Student: The target is phosphinothricin N-acetyltransferase: MRKFRLATEADAGAIAAIYAPYVMTPITFDTEAPTASDFAGRIAELQQTYPFLVAEVDGKIVGYAYAHRFRERAAYQWGAELSIYLVRDYHRRGTGRALYEALLKILKRQGFRMAYGCITVPNPASVALHEKLGFRPVGVLRSAGWKGGAWHDVMWLERRLGAGTGAPTPIVPIGEIGVSDILDAYRED

The starting nanobody, numbered sequentially along its chain, is: EVQLVESGGGLVKPGGSLRLSCAASGFTVNRYAMAWFRQAPGKEREFVSAIFTGGETLYADSVKGRFTISRDNAKNSLYLQMNSLRAEDTAVYYCAAVEMSEGGDFDIYWGQGTLVTVSS

Here is the predicted structure of the unmutated complex.
């Protein structure tokens, strides 16, 4: 029984628990393990504008995905950077693809024009997942981060969310947009 | 077959010290990122400390300056020296090892845990 929903601050403990093992890897460049309290604040802050989704299976959170500001300056506001983290057992079950698909549909409905991914490489599985979702590589930043006693390269990927070349519409914040139809399409009994 | 066995837990008064050990088999501890996690009753498992293959260490803010992670390659063991213990440190402590796959994914292996109780 799988379902997707927007996160709440009550999910912060489970989300922190999913993330913490990734801190031991170059998959994330965090050098401090966020606490449940840190995630509660992050969920509240991000969901002023951006979707933060959780995947539940049999009442347990098994993964999450969210979007955040691509870059600081206002001209960038129609682009969003995406992140996803799953418990290990769900890395190869199609849950990650489905969660990212839901996230991309929501972002498009909100008025975002571009989605971005940033992956520590090599990571053929994540690159393949992004390409199946319509992202294409932009390039590799060599020696982009130092972690665990080594330099790591990152690949940026992009996907267009809309077809138009005209002026963008204002972003509709996640709290002001209906998403239940998108999320319900990914329910599995 | 990867196995991790924790020991050294017990009852200690606030301000006291304990040293946890994690004996590893099925791999060499210097080839994996190694970590300690803890879980208090009714709470999710939380990160405590890690040591990476290159020797870099990482600590949760709540334990910085009080806990020290180390490993001993000759004994194939991971350690956590816990000083200035507080009631909030009461938890079951788990040893963990992270194996990175060639595909960029990872596996994590857990020990069974050792209980640390800090109380008067």

Tutor: Every structure, gain, loss and neutral effect here is a computational estimate, not a measurement.

Student: Is F106W an upgrade?

Tutor: No, a predicted downgrade. The binder's Phe106, in CDR3, rests against target Pro21, Tyr22, Thr25 and Ile27, while its backbone hydrogen-bonds to target Arg88. Tryptophan keeps all that and also reaches target His91, so the contacts don't explain the decline. Phenylalanine stays.

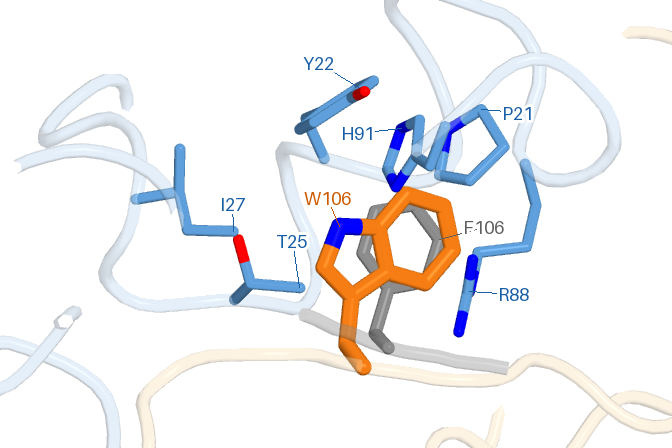
F106W, with the old side chain gray, the new one orange, and target residues including Pro21, Tyr22 and Ile27 blue. Only one of the repeated predictions is pictured each time, with dashes for its possible hydrogen bonds; a bond that most other predictions lack is treated as absent in the text.

Student: So if I introduce L58Y+I108L, does binding go down?

Tutor: No, it's predicted to hold about steady. Binder position 58, in CDR2, still meets target Thr31, and position 108, in CDR3, still meets target Pro21, though the binder's Phe106 loses touch with that proline. The starting design remains the current lead.

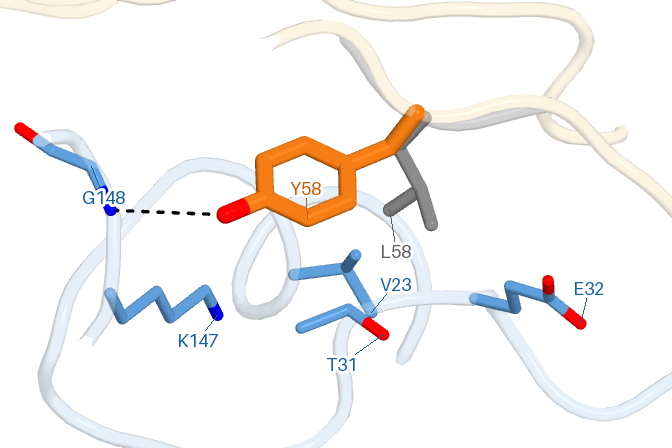
L58Y near target Thr31, Lys147 and Gly148.

Student: Is binding lost with A33F+G103I?

Tutor: Yes, predicted binding declines sharply, and no reliable complex emerges. The binder's Ala33, in CDR1, sits against target Met24, and its Gly103, in CDR3, skims target Asn123, Pro124 and Ala125. Either site may lack room for a bulky side chain, but I can't tell which.

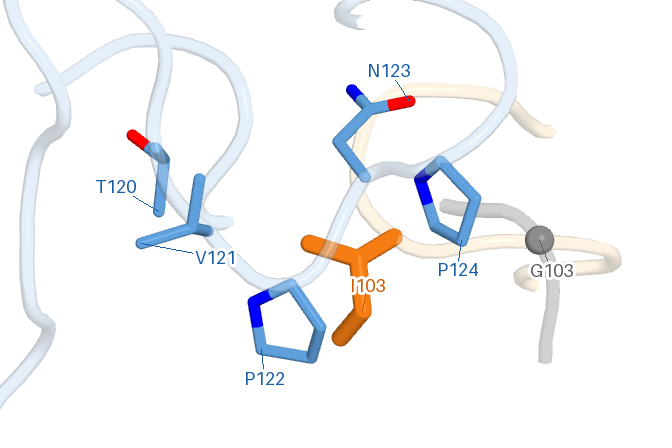
G103I laid onto the earlier design's pose, near target Pro122, Asn123 and Pro124.

Student: Is G54L+D107E an upgrade?

Tutor: No, it's modelled as a downgrade. In CDR2, Gly54 only grazes target Gly148, whereas leucine settles against Gly149 next door. In CDR3, glutamate keeps the salt bridge that Asp107 makes with target Arg88. Those contacts offer no clear cause, and neither replacement is kept.

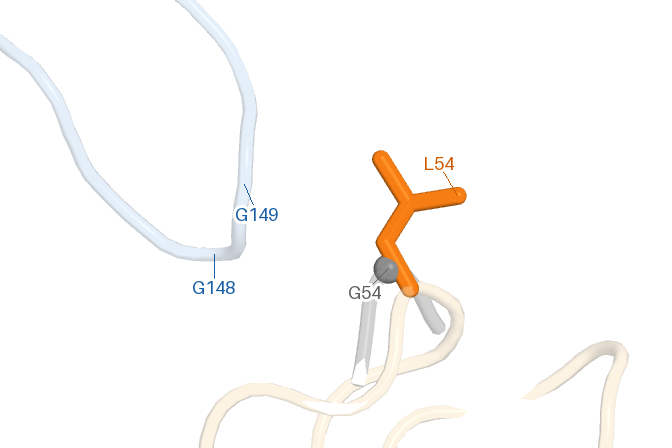
G54L beside target Gly148 and Gly149.

Student: If I introduce F52S+L58D, does binding go down?

Tutor: Yes, it's expected to drop. The binder's Phe52, in CDR2, lies against target Met24, Lys147 and Gly148, while serine just brushes Gly148. Aspartate trades Leu58's packing against target Thr31 for faint contact with Thr31 and the similarly negative Glu32. Lost hydrophobic surface is a plausible cause, though either replacement could be responsible.

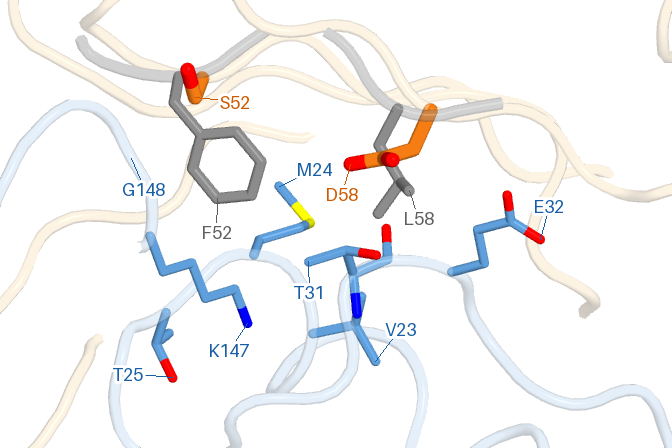
F52S+L58D with target Met24, Thr31, Glu32, Lys147 and Gly148.

Student: Is binding lost with A33L+F106I?

Tutor: Yes, computed binding falls steeply, with no trustworthy placement of the binder. Leucine may crowd target Met24 where alanine fits, and branched isoleucine may cover the target patch around Tyr22 less well than a flat ring. Both designs enlarging binder Ala33 fare badly, but each carries another replacement.

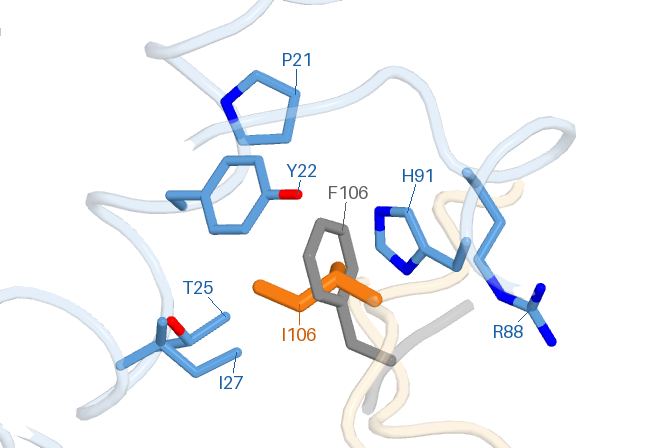
F106I laid onto the earlier design's pose, among target Pro21, Tyr22, Thr25 and Ile27.

Student: Is E102P+G103D an upgrade?

Tutor: Yes, a predicted upgrade, and both enter the current lead. Where the binder's Gly103 made only glancing contact, aspartate forms a salt bridge with target Arg92, rests against target Ala125 and shares a backbone-to-backbone hydrogen bond with it. Proline at binder position 102 hardly reaches target Pro124, like the glutamate before it. It might stiffen CDR3, but the two contributions can't be separated.

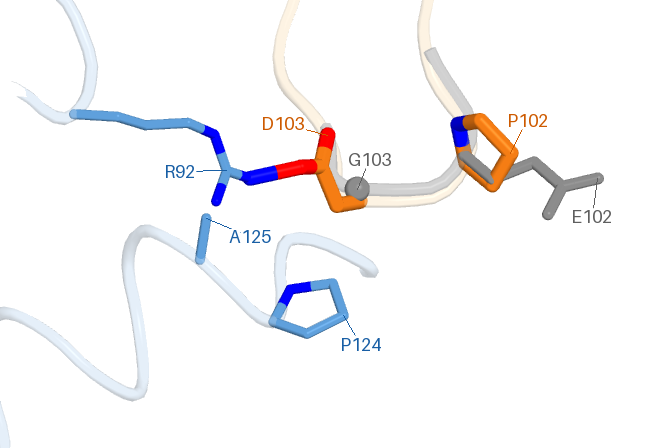
E102P+G103D with target Arg92, Pro124 and Ala125.

Student: So if I add S101L, does binding go down?

Tutor: No, it goes up in the prediction, and Leu101 joins the current lead. Serine at this CDR3 position has no consistent target contact, and leucine only brushes target Arg88. However, the binder's Asp105 regains a salt bridge with Arg88 that it had in the starting design. The benefit may therefore be indirect, through how the loop sits.

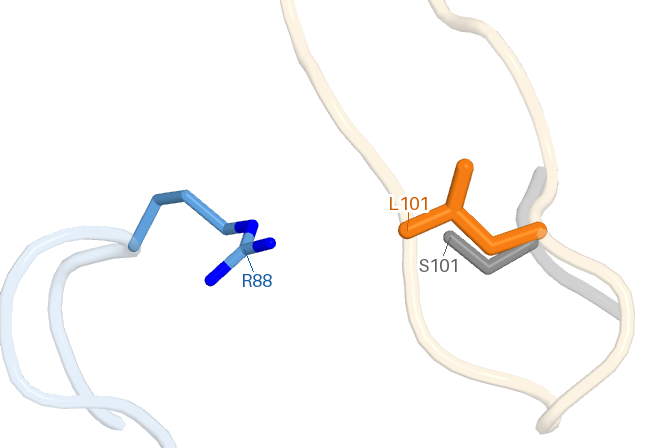
S101L beside target Arg88.

Student: Is binding lost with G104V+D107E?

Tutor: Yes, modelled binding declines greatly. The binder's Gly104 lightly touches the target around Asn123. Valine presses against target Asn123 and Ser126, with a backbone hydrogen bond to the former, and binder Glu107 retains the bridge to target Arg88. But binder Asp103 loses both its bridge to target Arg92 and its backbone bond to target Ala125. Perhaps the loop needs glycine's flexibility, although D107E, also present in an earlier downgrade, may share the blame.

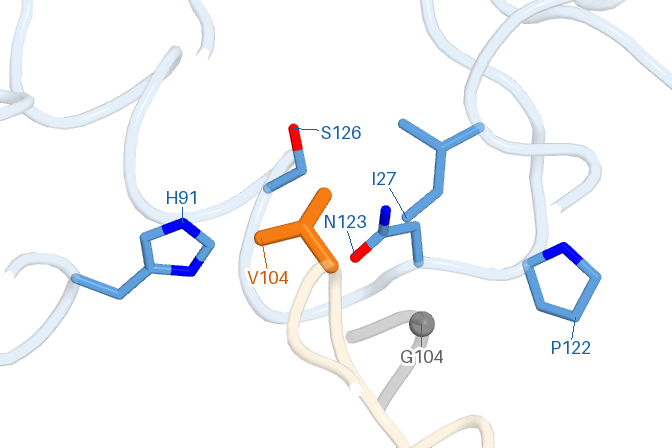
G104V among target Ile27, Pro122, Asn123 and Ser126.

Student: Is L58Y+V98A an upgrade?

Tutor: Yes, a computed upgrade, so the current lead takes both. The binder's Tyr58 keeps leucine's contact with target Thr31 and adds a hydrogen bond to the backbone of target Gly148, something leucine's side chain cannot do. In CDR3, Ala98 meets target Met24 as valine did. The binder's framework also gains contacts: Phe47 with target Val23 and Glu32, and Asp61 through a backbone hydrogen bond to that glutamate. L58Y was neutral alongside I108L, so the gain may depend on a smaller residue beside Met24, or on the other CDR3 differences.

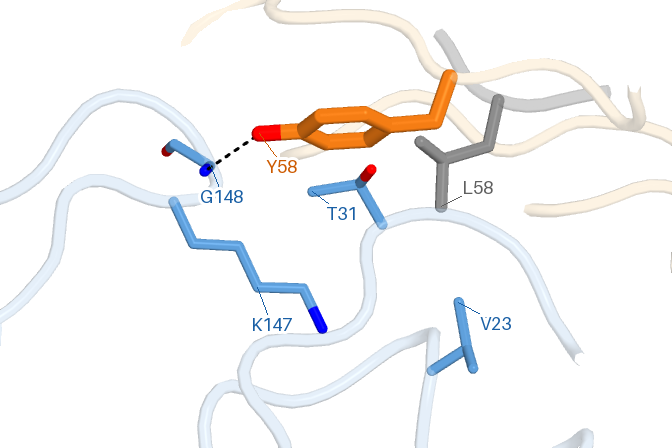
L58Y with target Val23, Thr31, Lys147 and Gly148.

Student: If I introduce A35L+Y59R, does binding go down?

Tutor: Yes, it's predicted to drop a long way, leaving no dependable bound arrangement. Ala35, in CDR1, is another small residue against target Met24, so leucine may overfill that space. Tyr59, in CDR2, scarcely reaches target Glu32. Arginine would complement that charge, but its own effect is unknown here.

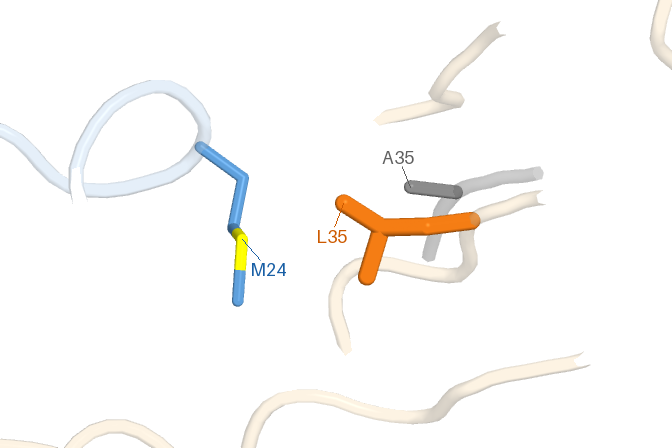
A35L beside target Met24.

Student: Is binding lost with G54A+E56D?

Tutor: Yes, expected binding declines. In the current lead, CDR2's Glu56 hydrogen-bonds to target Trp146 and to the backbone of target Gly148 and Gly149. Aspartate still touches Gly148 but makes none of those bonds, probably because it is one carbon shorter. Alanine at binder position 54 makes only marginal contact, much like glycine, though it could contribute too.

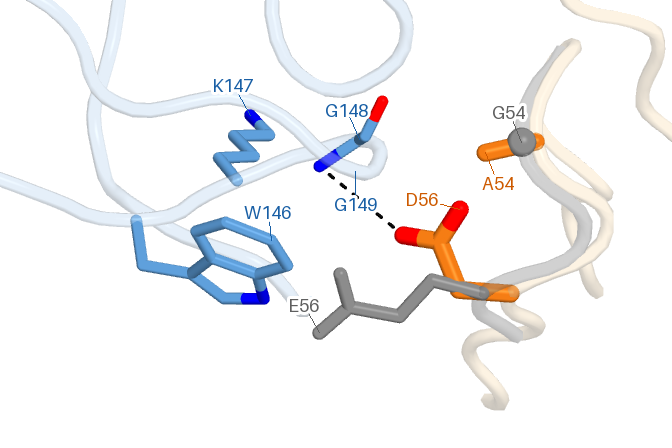
G54A+E56D with target Trp146, Lys147, Gly148 and Gly149.

Student: Is D105Q an upgrade?

Tutor: No, more of a sidegrade by prediction, so the current lead keeps Asp105. Glutamine gives up the salt bridge with target Arg88, preserves the hydrogen bond and packing with target His91, and reaches target Ala125. Elsewhere, binder Glu56 loses its bond to target Gly148 but leans on Gly149, and binder Tyr58 meets target Lys147. The gains and losses seem to cancel.

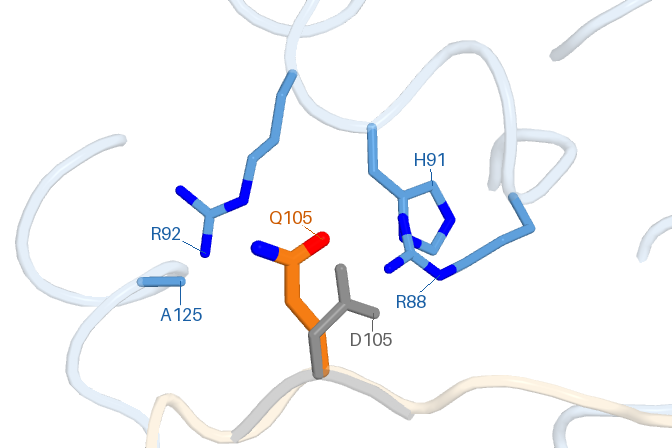
D105Q among target Arg88, His91, Arg92 and Ala125.

Student: So if I introduce F52Y+D105T, does binding go down?

Tutor: Yes, it drops heavily in the model. Tyrosine at binder position 52 gains a hydrogen bond to the backbone of target Val23 but loses phenylalanine's packing against target Met24 and Thr25. Threonine at 105 forfeits the bridge to target Arg88 and the bond to target His91, and binder Tyr58 loses its bond to target Gly148. Since glutamine managed without that bridge, I suspect the other losses matter more.

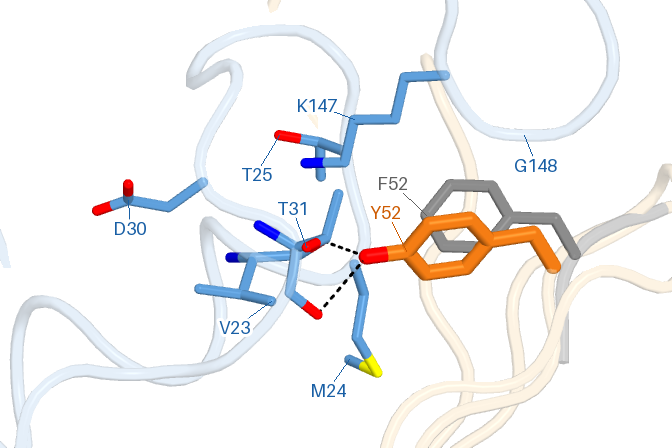
F52Y with target Val23, Met24, Thr25, Lys147 and Gly148.

Student: Is binding lost with M100V+F106H?

Tutor: Yes, predicted binding is much weaker. Met100, in CDR3, lies along target Thr25 and Pro26, whereas the shorter valine only grazes Pro26. Histidine retains most contacts of the binder's Phe106 but lets go of target Pro21. Both reduce nonpolar coverage of the same target stretch, which may explain their combined cost.

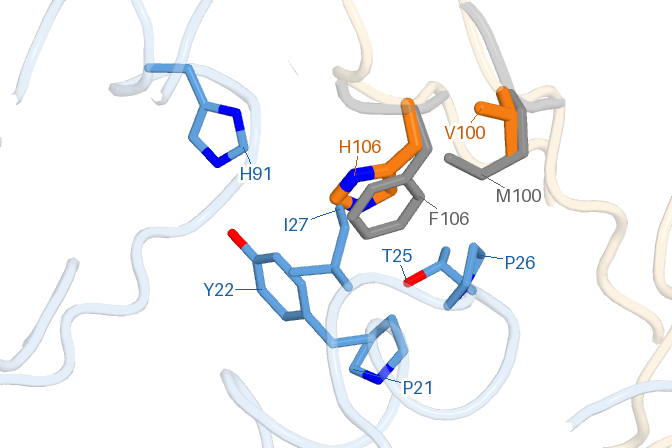
M100V+F106H with target Pro21, Tyr22, Thr25, Pro26 and Ile27.

Student: Which design is best overall?

Tutor: The one carrying L58Y+V98A+S101L+E102P+G103D. It is predicted to be far better than the start, with a confidently modelled interface.

Its sequence is: EVQLVESGGGLVKPGGSLRLSCAASGFTVNRYAMAWFRQAPGKEREFVSAIFTGGETYYADSVKGRFTISRDNAKNSLYLQMNSLRAEDTAVYYCAAAEMLPDGDFDIYWGQGTLVTVSS

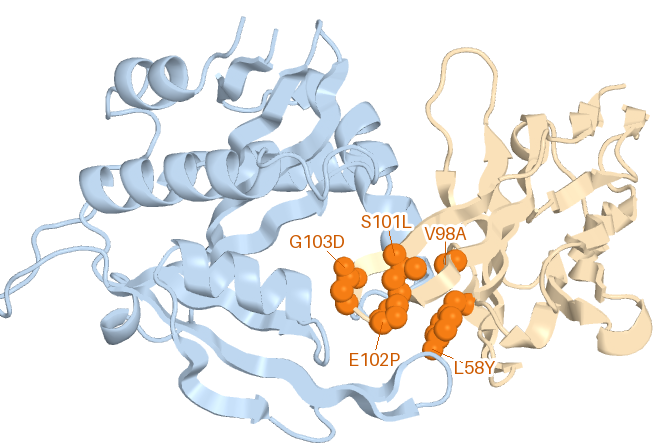
The whole final complex, with the target pale blue, the binder pale orange and side chains that differ from the start as orange spheres.

Student: What does this target want from a binder?

Tutor: The predictions favor a nonpolar cradle for target Met24, built from small alanines at binder positions 33, 35, 96 and 98 and phenylalanines at 37 and 52. Beside it, the binder's Met100, Phe106 and Ile108 supply hydrophobic cover along the target from Pro21 to Ile27.

Around that core, they favor polar groups with suitable reach. In CDR2, glutamate at 56 and tyrosine at 58 hydrogen-bond to the target around Gly148. In CDR3, Asp105 and Asp107 pair with target Arg88, although glutamine, which keeps the bond to target His91, serves about equally at 105. The loop does best with Leu101, Pro102 and Asp103. That aspartate holds target Ala125, though its bridge to target Arg92 is absent from the final model.

The predictions argue against tryptophan at binder position 106. More tentatively, because these replacements come in pairs, they also discourage bulk at 33, 35, 54 or 104, shorter side chains at 56 or 100, glutamate at 107, and polar substitutes for Phe52 or Phe106.